The binder covered a largely helical patch on a Pseudomonas two-component system response regulator, along with the edge of a neighboring strand and some connecting loops. Small nonpolar side chains lay in the middle of this surface, flanked by glutamates and arginines. All structures and effects described here came from computation, and none was checked at the bench.

Target sequence: MNKVTRISIVDDDTSCRMALSSLVRSLGYEPCLFSCAEAFLASTELDSTDCLISDVHMPGIDGLELQRRLINRGRSIPVIFITAYPKELVRKRALAAGAVCFLAKPYNAQTLIDCIQRIVPMD

Starting antibody Fv: VH: QVQLVQSGAEVKKPGSSVKVSCKASGYTSDNEAISWVRQAPGQGLEWMGRITLRDDTTNYAQKFQGRVTITADKSTSTAYMELSSLRSEDTAVYYCARVSYDEESRKITGYWGQGTTVTVSS VL: QSVLTQPPSASGTPGQRVTISCSGSSSNIGRQGVNWYQQLPGTAPKLLIYDDDLRARGVPDRFSGSKSGTSASLAISGLQSEDEADYYCAADDSSLNAYVFGGGIKLTVL

Co-folded model of the target and the binder:
């Protein structure tokens, strides 16, 4: 069976989560949606996620803490951050920890597509 | 909330098969998995396998590979575990279990069925 | 023999803090989130802790989890008589491609 690329999306804002889902699906990938980091960490999608798109500022576990937990598990899941609060210190920490991209909301759709395509090569 | 209700106790002869059902009241997320765990009398918990509801991917403990089949029927919100070639060592309580996220508390809730006693008479 | 090793029993008195240990390897505890389960006599298990130290819904904060290397611990502060139960650690194991439970530990409250 041919494996469809799975992109997990963690964002507590329903409108943003749905917009990201539509974009990911339009690229031919399978979106997996989570309203919080806790649900993602408890899911079976950790084993099958090819790319994680995550908000930074979320109630409970935030995006940087989510990234840290994945790293501590030896998980090499590529992470793209998208945030309404793009502080430079946060950006530097995210990228230093290995995030592929750090984008401000509202994001440019082509910029996000380019980030995804660095992770998931085009056919 | 989610409630898991399992089928009733069964008495089986060696060499036969058993199929235990697990019906969920809140079958709302494809991201969840249903696991099967058994416990022989006086013994600890033993994981048998799981099914991921999104794509019906199954994963079985090596000990049960070839004897266990886990399936799900989304139309009835019911998962099944079938164990074949039964032996006396298979006498146990069989549990289904599921993990769900609770939006109100922002915490994970674990749900377990009531357990199904399977007795394999010698 | 369990892949995850727990001592067979522990005890404490009401009000004490007790720590329950779980030893594994780099293929399980070292790489995977550790879950903890409580099983009261005659009942189904209950999830207490997931992903090393996150409490499940309804679990009091006197239950806490931690991990160091390939070992995990469950701590119970302010021990109560209702805490008398069997406790299991669990994690996925990447080399077995399976979920594994510890052998369980019987906690007695004296």
């Amino acid at each position: 069976m041919n494996k469809v690329t799975r992109i997990s999306i963690v964002d507590d804002d329903t409108s943003c989560r749905m917009a990201l889902s539509s974009l990911v699906r339009s690229l031919g990938y399978e979106p997996c949606l989570f309203s919080c980091a806790e649900a993602f960490l408890a899911s079976t999608e950790l084993d099958s996620t090819d790319c994680l798109i995550s908000d930074v500022h979320m109630p409970g576990i935030d995006g940087l803490e989510l990234q840290r937990r994945l790293i501590n598990r030896g998980r090499s899941i590529p992470v793209i951050f998208i945030t309404a609060y793009p502080k430079e210190l946060v950006r530097k920490r995210a990228l230093a920890a290995g995030a592929v991209c750090f984008l401000a909301k509202p994001y440019n759709a082509q910029t996000l597509i380019d980030c995804i395509q660095r992770i998931v090569p085009m056919d | 909330q989610v409630q898991l209700v399992q089928s009733g106790a069964e008495v089986k002869k060696p060499g036969s098969s058993v199929k235990v059902s697990c019906k969920a009241s809140g079958y709302t997320s494809d991201n969840e998995a249903i696991s099967w765990v058994r416990q022989a009398p006086g013994q600890g918990l033993e994981w048998m396998g799981r099914i991921t509801l999104r794509d019906d991917t199954t994963n079985y403990a090596q000990k049960f590979q070839g004897r266990v089949t886990i399936t799900a029927d989304k139309s009835t919100s019911t998962a099944y575990m079938e164990l074949s070639s039964l032996r006396s060592e298979d006498t146990a309580v069989y549990y289904c279990a599921r993990v769900s996220y609770d939006e109100e508390s922002r915490k994970i809730t674990g749900y377990w069925g009531q357990g199904t006693t399977v007795t394999v008479s010698s | 023999q369990s892949v995850l090793t727990q001592p067979p029993s522990a005890s404490g008195t009401p009000g004490q803090r007790v720590t329950i240990s779980c030893s594994g390897s780099s293929s399980n505890i070292g790489r995977q989130g550790v879950n903890w389960y409580q099983q009261l006599p005659g009942t189904a298990p209950k999830l207490l802790i997931y992903d090393d130290d996150l409490r499940a819904r309804g679990v009091p904060d006197r239950f806490s989890g931690s991990k160091s290397g390939t070992s995990a611990s469950l701590a119970i502060s302010g021990l109560q008589s209702e805490d008398e139960a069997d406790y299991y650690c669990a994690a996925d194991d990447s080399s077995l491609n399976a979920y594994v439970f510890g052998g369980g530990i019987k906690l007695t409250v004296l």

Binder residues are marked HC (heavy chain) or LC (light chain), and numbering runs sequentially along each chain instead of following an antibody scheme. Each variant was built on the best design up to that point, called the parent sequence.

## Variant 1: HC R54N and LC G30N

Combining HC R54N in CDR-H2 with LC G30N in CDR-L1 was expected to reduce affinity sharply. HC R54 had formed salt bridges with target E30 and E45 and rested against C32, despite the like charge of target R6 nearby. LC G30 had no consistent contact. The variant could not be placed reliably on the target. Losing the salt bridges was a plausible cause, since asparagine is short and neutral, but this pair did not separate the two edits.

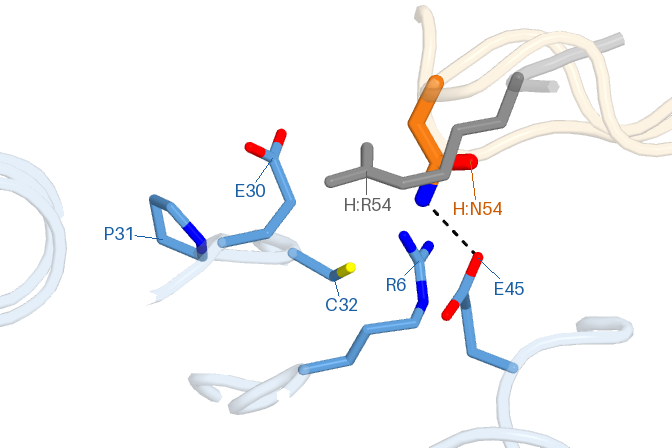
HC R54N is shown near target R6, E30, C32 and E45, with the old side chain in gray, the new one in orange and target residues in blue. Throughout, dashed lines are the polar contacts of just the one model drawn; the text counts only contacts that most of the models share.

## Variant 2: HC I108L

With HC I108L in CDR-H3, the Fv was expected to be a much weaker binder. The isoleucine had lain against E38 and A42 on a target helix, whereas leucine gave no dependable model of the complex. These side chains differ only in branching, which suggested that shape mattered here beyond hydrophobicity alone.

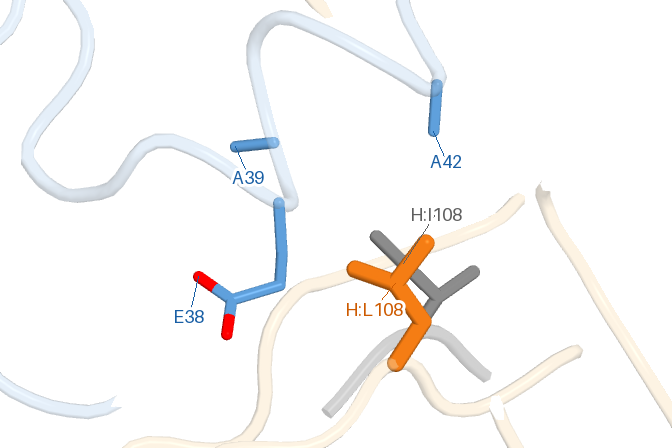
HC I108L is shown beside target E38, A39 and A42.

## Variant 3: HC R54V

HC R54V was predicted to diminish binding greatly. Valine could supply neither the reach nor the charge with which arginine had engaged target E30 and E45, and no convincing bound arrangement emerged. Any relief from repulsion by target R6 apparently counted for less than those salt bridges.

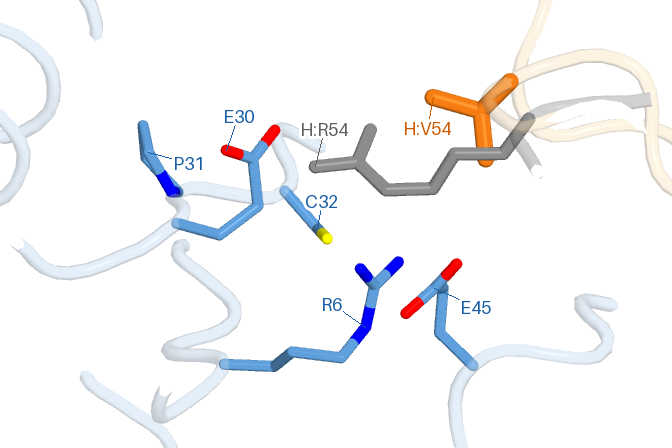
HC R54V is shown with target R6, E30, C32 and E45.

## Variant 4: LC G33Y

The CDR-L1 edit LC G33Y was computed to be highly unfavorable. Glycine had only grazed target R73, and with tyrosine the binding mode became uncertain. So faint a contact did not explain the loss. The ring may have lacked room, or the loop may have needed glycine's backbone freedom.

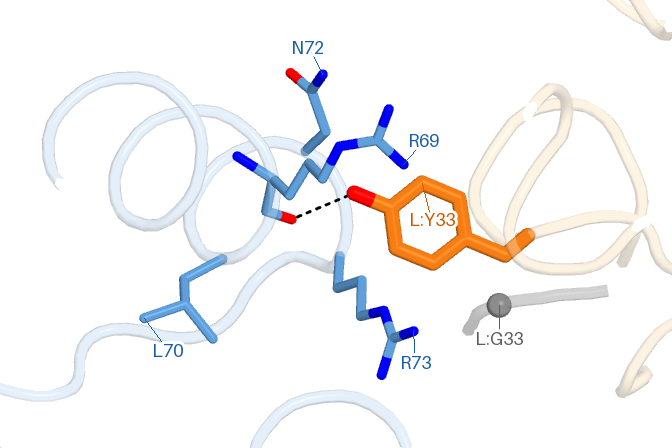
LC G33Y is shown near target R69, L70, N72 and R73.

## Variant 5: HC R54H

By the score, HC R54H was far inferior to the parent sequence, and it yielded no trustworthy complex. Histidine is shorter than arginine and mostly uncharged at neutral pH, making it a poor substitute in the bridges to target E30 and E45. Together with asparagine and valine, it pointed to a need for a long, positive side chain.

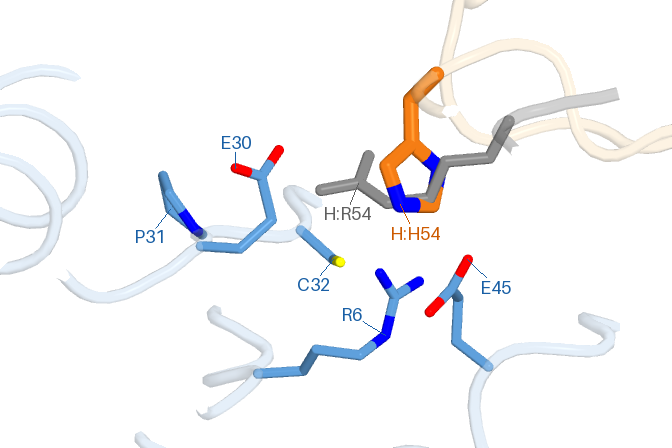
HC R54H is shown among target R6, E30, C32 and E45.

## Variant 6: LC R31Y

LC R31Y in CDR-L1 was expected to leave affinity about the same. Arginine had just brushed target R73, while tyrosine settled against both R73 and G74. The added packing brought no clear benefit, perhaps because it lay at the rim of the interface. The starting design remained the parent sequence.

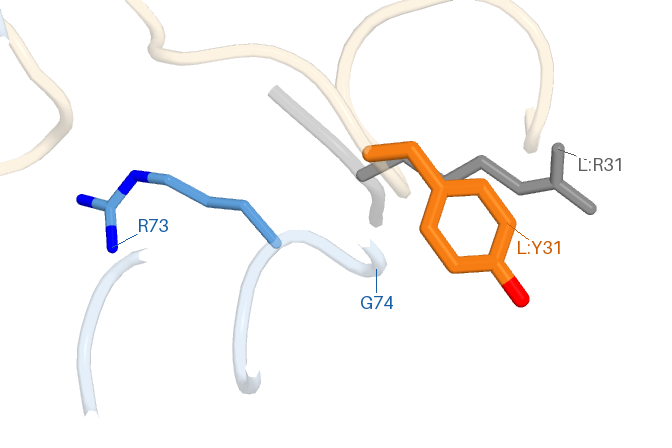
LC R31Y is shown next to target R73 and G74.

## Variant 7: HC T52K

HC T52K in CDR-H2 was predicted to boost binding, and this variant became the parent sequence. Threonine had scarcely reached target T44, but the longer lysine packed against it. A positive charge probably also suited this acidic stretch, which includes target E45 and D47, although the lysine formed no salt bridge in this model.

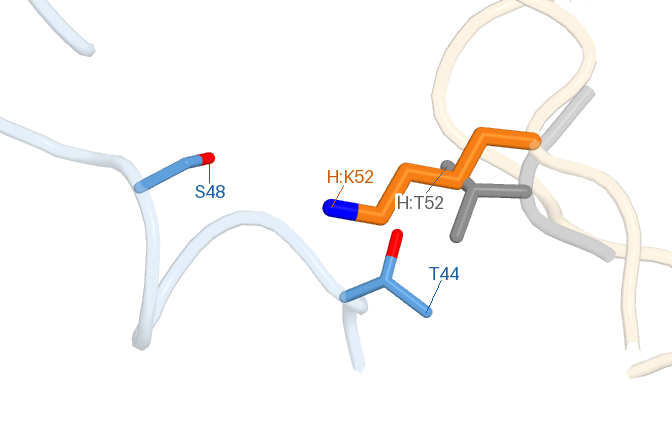
HC T52K is shown with target T44 and S48.

## Variant 8: HC K52P and HC I108Y

Together, HC K52P and HC I108Y were computed to be strongly unfavorable. The lysine had contacted target T44, and the isoleucine target E38 and A42. With both replaced, the Fv had no well-defined position on the target. Proline may have distorted CDR-H2, or tyrosine may have crowded the target helix, and either could have been enough.

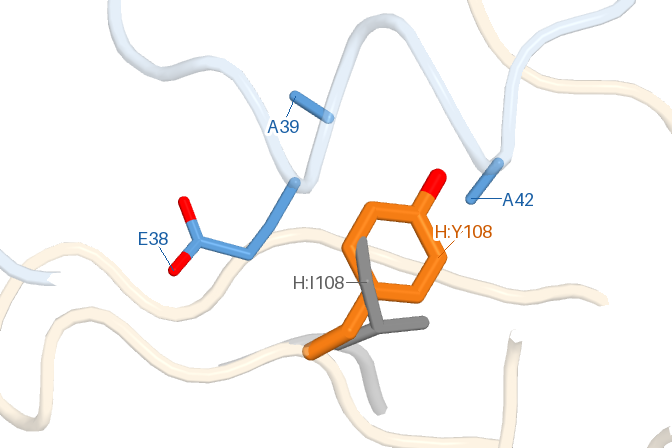
HC I108Y is shown against target E38, A39 and A42.

## Variant 9: HC K52I

HC K52I alone was expected to reduce affinity severely. Lysine had rested on target T44, but the isoleucine model was too uncertain for its contacts to be read. Since the original threonine is also beta-branched, branching alone was an unlikely explanation. More probably, this polar neighborhood disfavored a purely hydrophobic side chain.

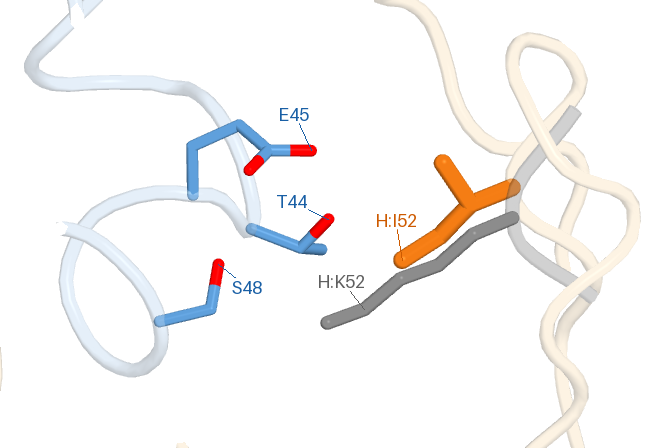
HC K52I is shown near target T44, E45 and S48.

## Variant 10: HC Y101V

Binding was predicted to change little with HC Y101V in CDR-H3. Tyrosine had covered target C36 and A39, whereas valine kept only A39. A small hydrophobic contact seemed sufficient here, but with no clear gain, the parent sequence kept its tyrosine.

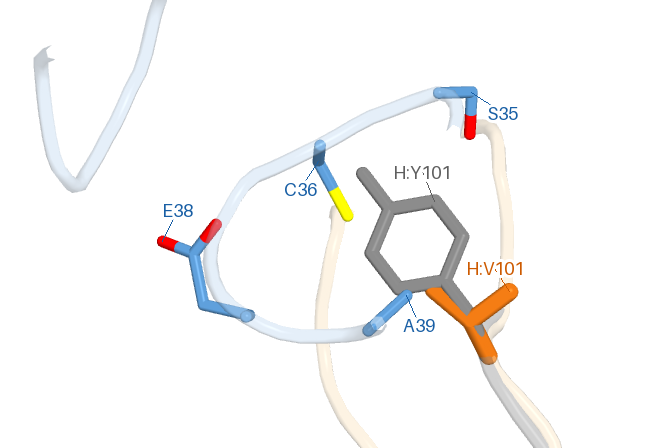
HC Y101V is shown with target S35, C36, E38 and A39.

## Variant 11: HC N31K and HC T109V

Pairing HC N31K in CDR-H1 with HC T109V in CDR-H3 was expected to enhance affinity, and both edits joined the parent sequence. HC N31 had hydrogen bonded to the backbone of target L33 and touched F34. Lysine preserved both interactions, added packing on target C32, and used its own backbone to hydrogen bond with target T44, including a backbone-to-backbone bond. HC position 109 made no steady target contact as either residue.

The wider interface shifted too. HC K52 gained a salt bridge with target D47, HC Y101 reached target E38, and framework residue LC Y50 hydrogen bonded to the backbone of target L41. Meanwhile, HC R54 lost its packing on target C32, HC D55 its salt bridge with target R6, and LC Q32 its hydrogen bond to target R75. The new contacts made HC K31 the likelier contributor, but an indirect effect of HC V109 on its loop could not be excluded.

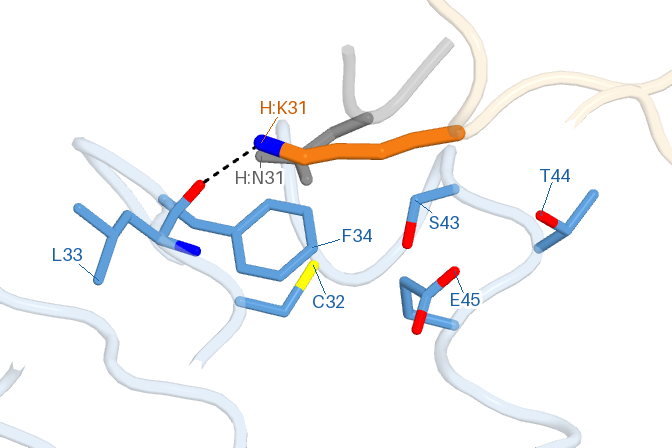
HC N31K is shown alongside target C32, L33, F34 and T44.

## Variant 12: HC D30N and HC I108T

The variant carrying HC D30N in CDR-H1 and HC I108T was expected to be a weaker binder. HC D30 had made marginal contact with target T44, which asparagine did not maintain. HC I108 had sat against target A42, while the smaller, more polar threonine only skimmed E38 and A42. Looser packing would fit the earlier sensitivity of HC position 108, though removing the aspartate's charge may also have mattered.

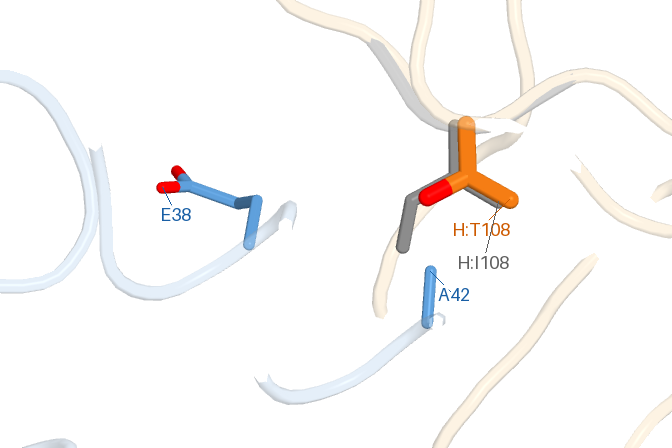
HC I108T is shown beside target E38 and A42.

## Variant 13: LC L54V

LC L54V in CDR-L2 was inferior by the score. Leucine had nestled against target I61 and R69, whereas valine made only glancing contact with these and with E38. One carbon shorter, it probably could not fill the same space.

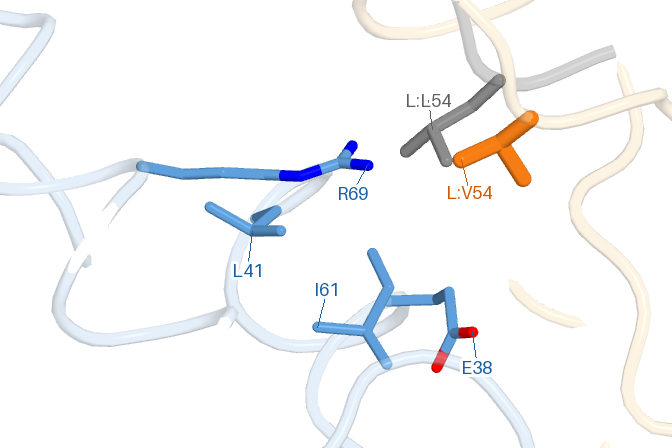
LC L54V is shown with target E38, L41, I61 and R69.

## Variant 14: HC E32D

HC E32D in CDR-H1 was predicted to diminish binding and was not kept. Glutamate had lightly touched target T44, and aspartate had no lasting contact. The charge was unchanged, so reach or loop conformation may have been responsible, but the contacts alone did not settle it.

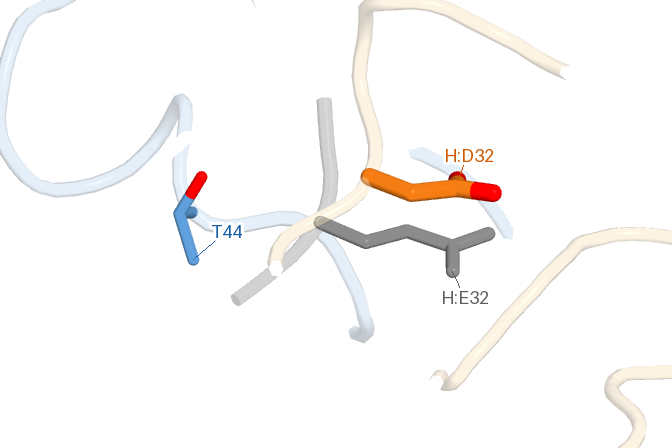
HC E32D is shown near target T44.

## The resulting design

Variant 11 was the best overall, carrying HC N31K, HC T52K and HC T109V with an unchanged LC. It was expected to be a much stronger binder than the starting Fv, and its interface was modelled with confidence.

Final sequence: VH: QVQLVQSGAEVKKPGSSVKVSCKASGYTSDKEAISWVRQAPGQGLEWMGRIKLRDDTTNYAQKFQGRVTITADKSTSTAYMELSSLRSEDTAVYYCARVSYDEESRKIVGYWGQGTTVTVSS VL: QSVLTQPPSASGTPGQRVTISCSGSSSNIGRQGVNWYQQLPGTAPKLLIYDDDLRARGVPDRFSGSKSGTSASLAISGLQSEDEADYYCAADDSSLNAYVFGGGIKLTVL

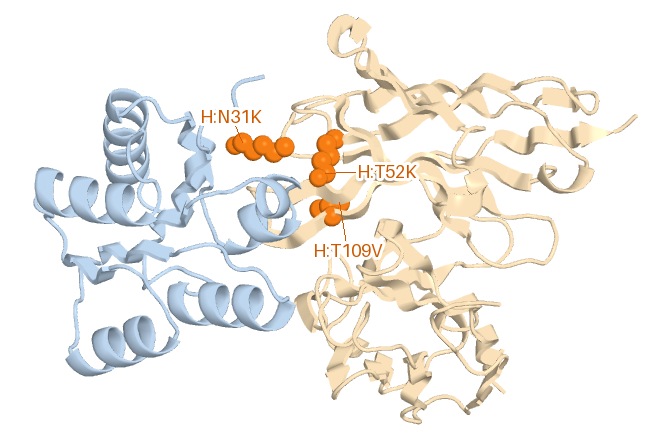
The whole final complex is shown with the target in pale blue, the binder in pale orange and the side chains that differ from the start as orange spheres.

## What this target wanted

The predictions favored long, positive side chains along the target's T44 to S48 stretch: HC R54 paired with E45, HC K52 paired with D47, and HC K31, tested only alongside HC V109, spanning from T44 to the C32 to F34 strand. They also favored well-fitted aliphatic residues, with HC I108 on target A42 and LC L54 on target I61 and R69.

On the basic side, LC D51 bridged to target R69 and R73, and LC D53 to R69. Elsewhere, LC Y50 met target L41 and A42, HC E103 met S35, and HC R106 met P59. These five positions were never varied, so their importance was inferred from contacts alone. HC position 101 tolerated valine, and LC position 31 tolerated tyrosine.

The predictions argued against shorter, neutral residues at HC position 54, a hydrophobic one at HC position 52, reshaping HC I108, adding bulk at LC G33, and shortening LC L54 or HC E32.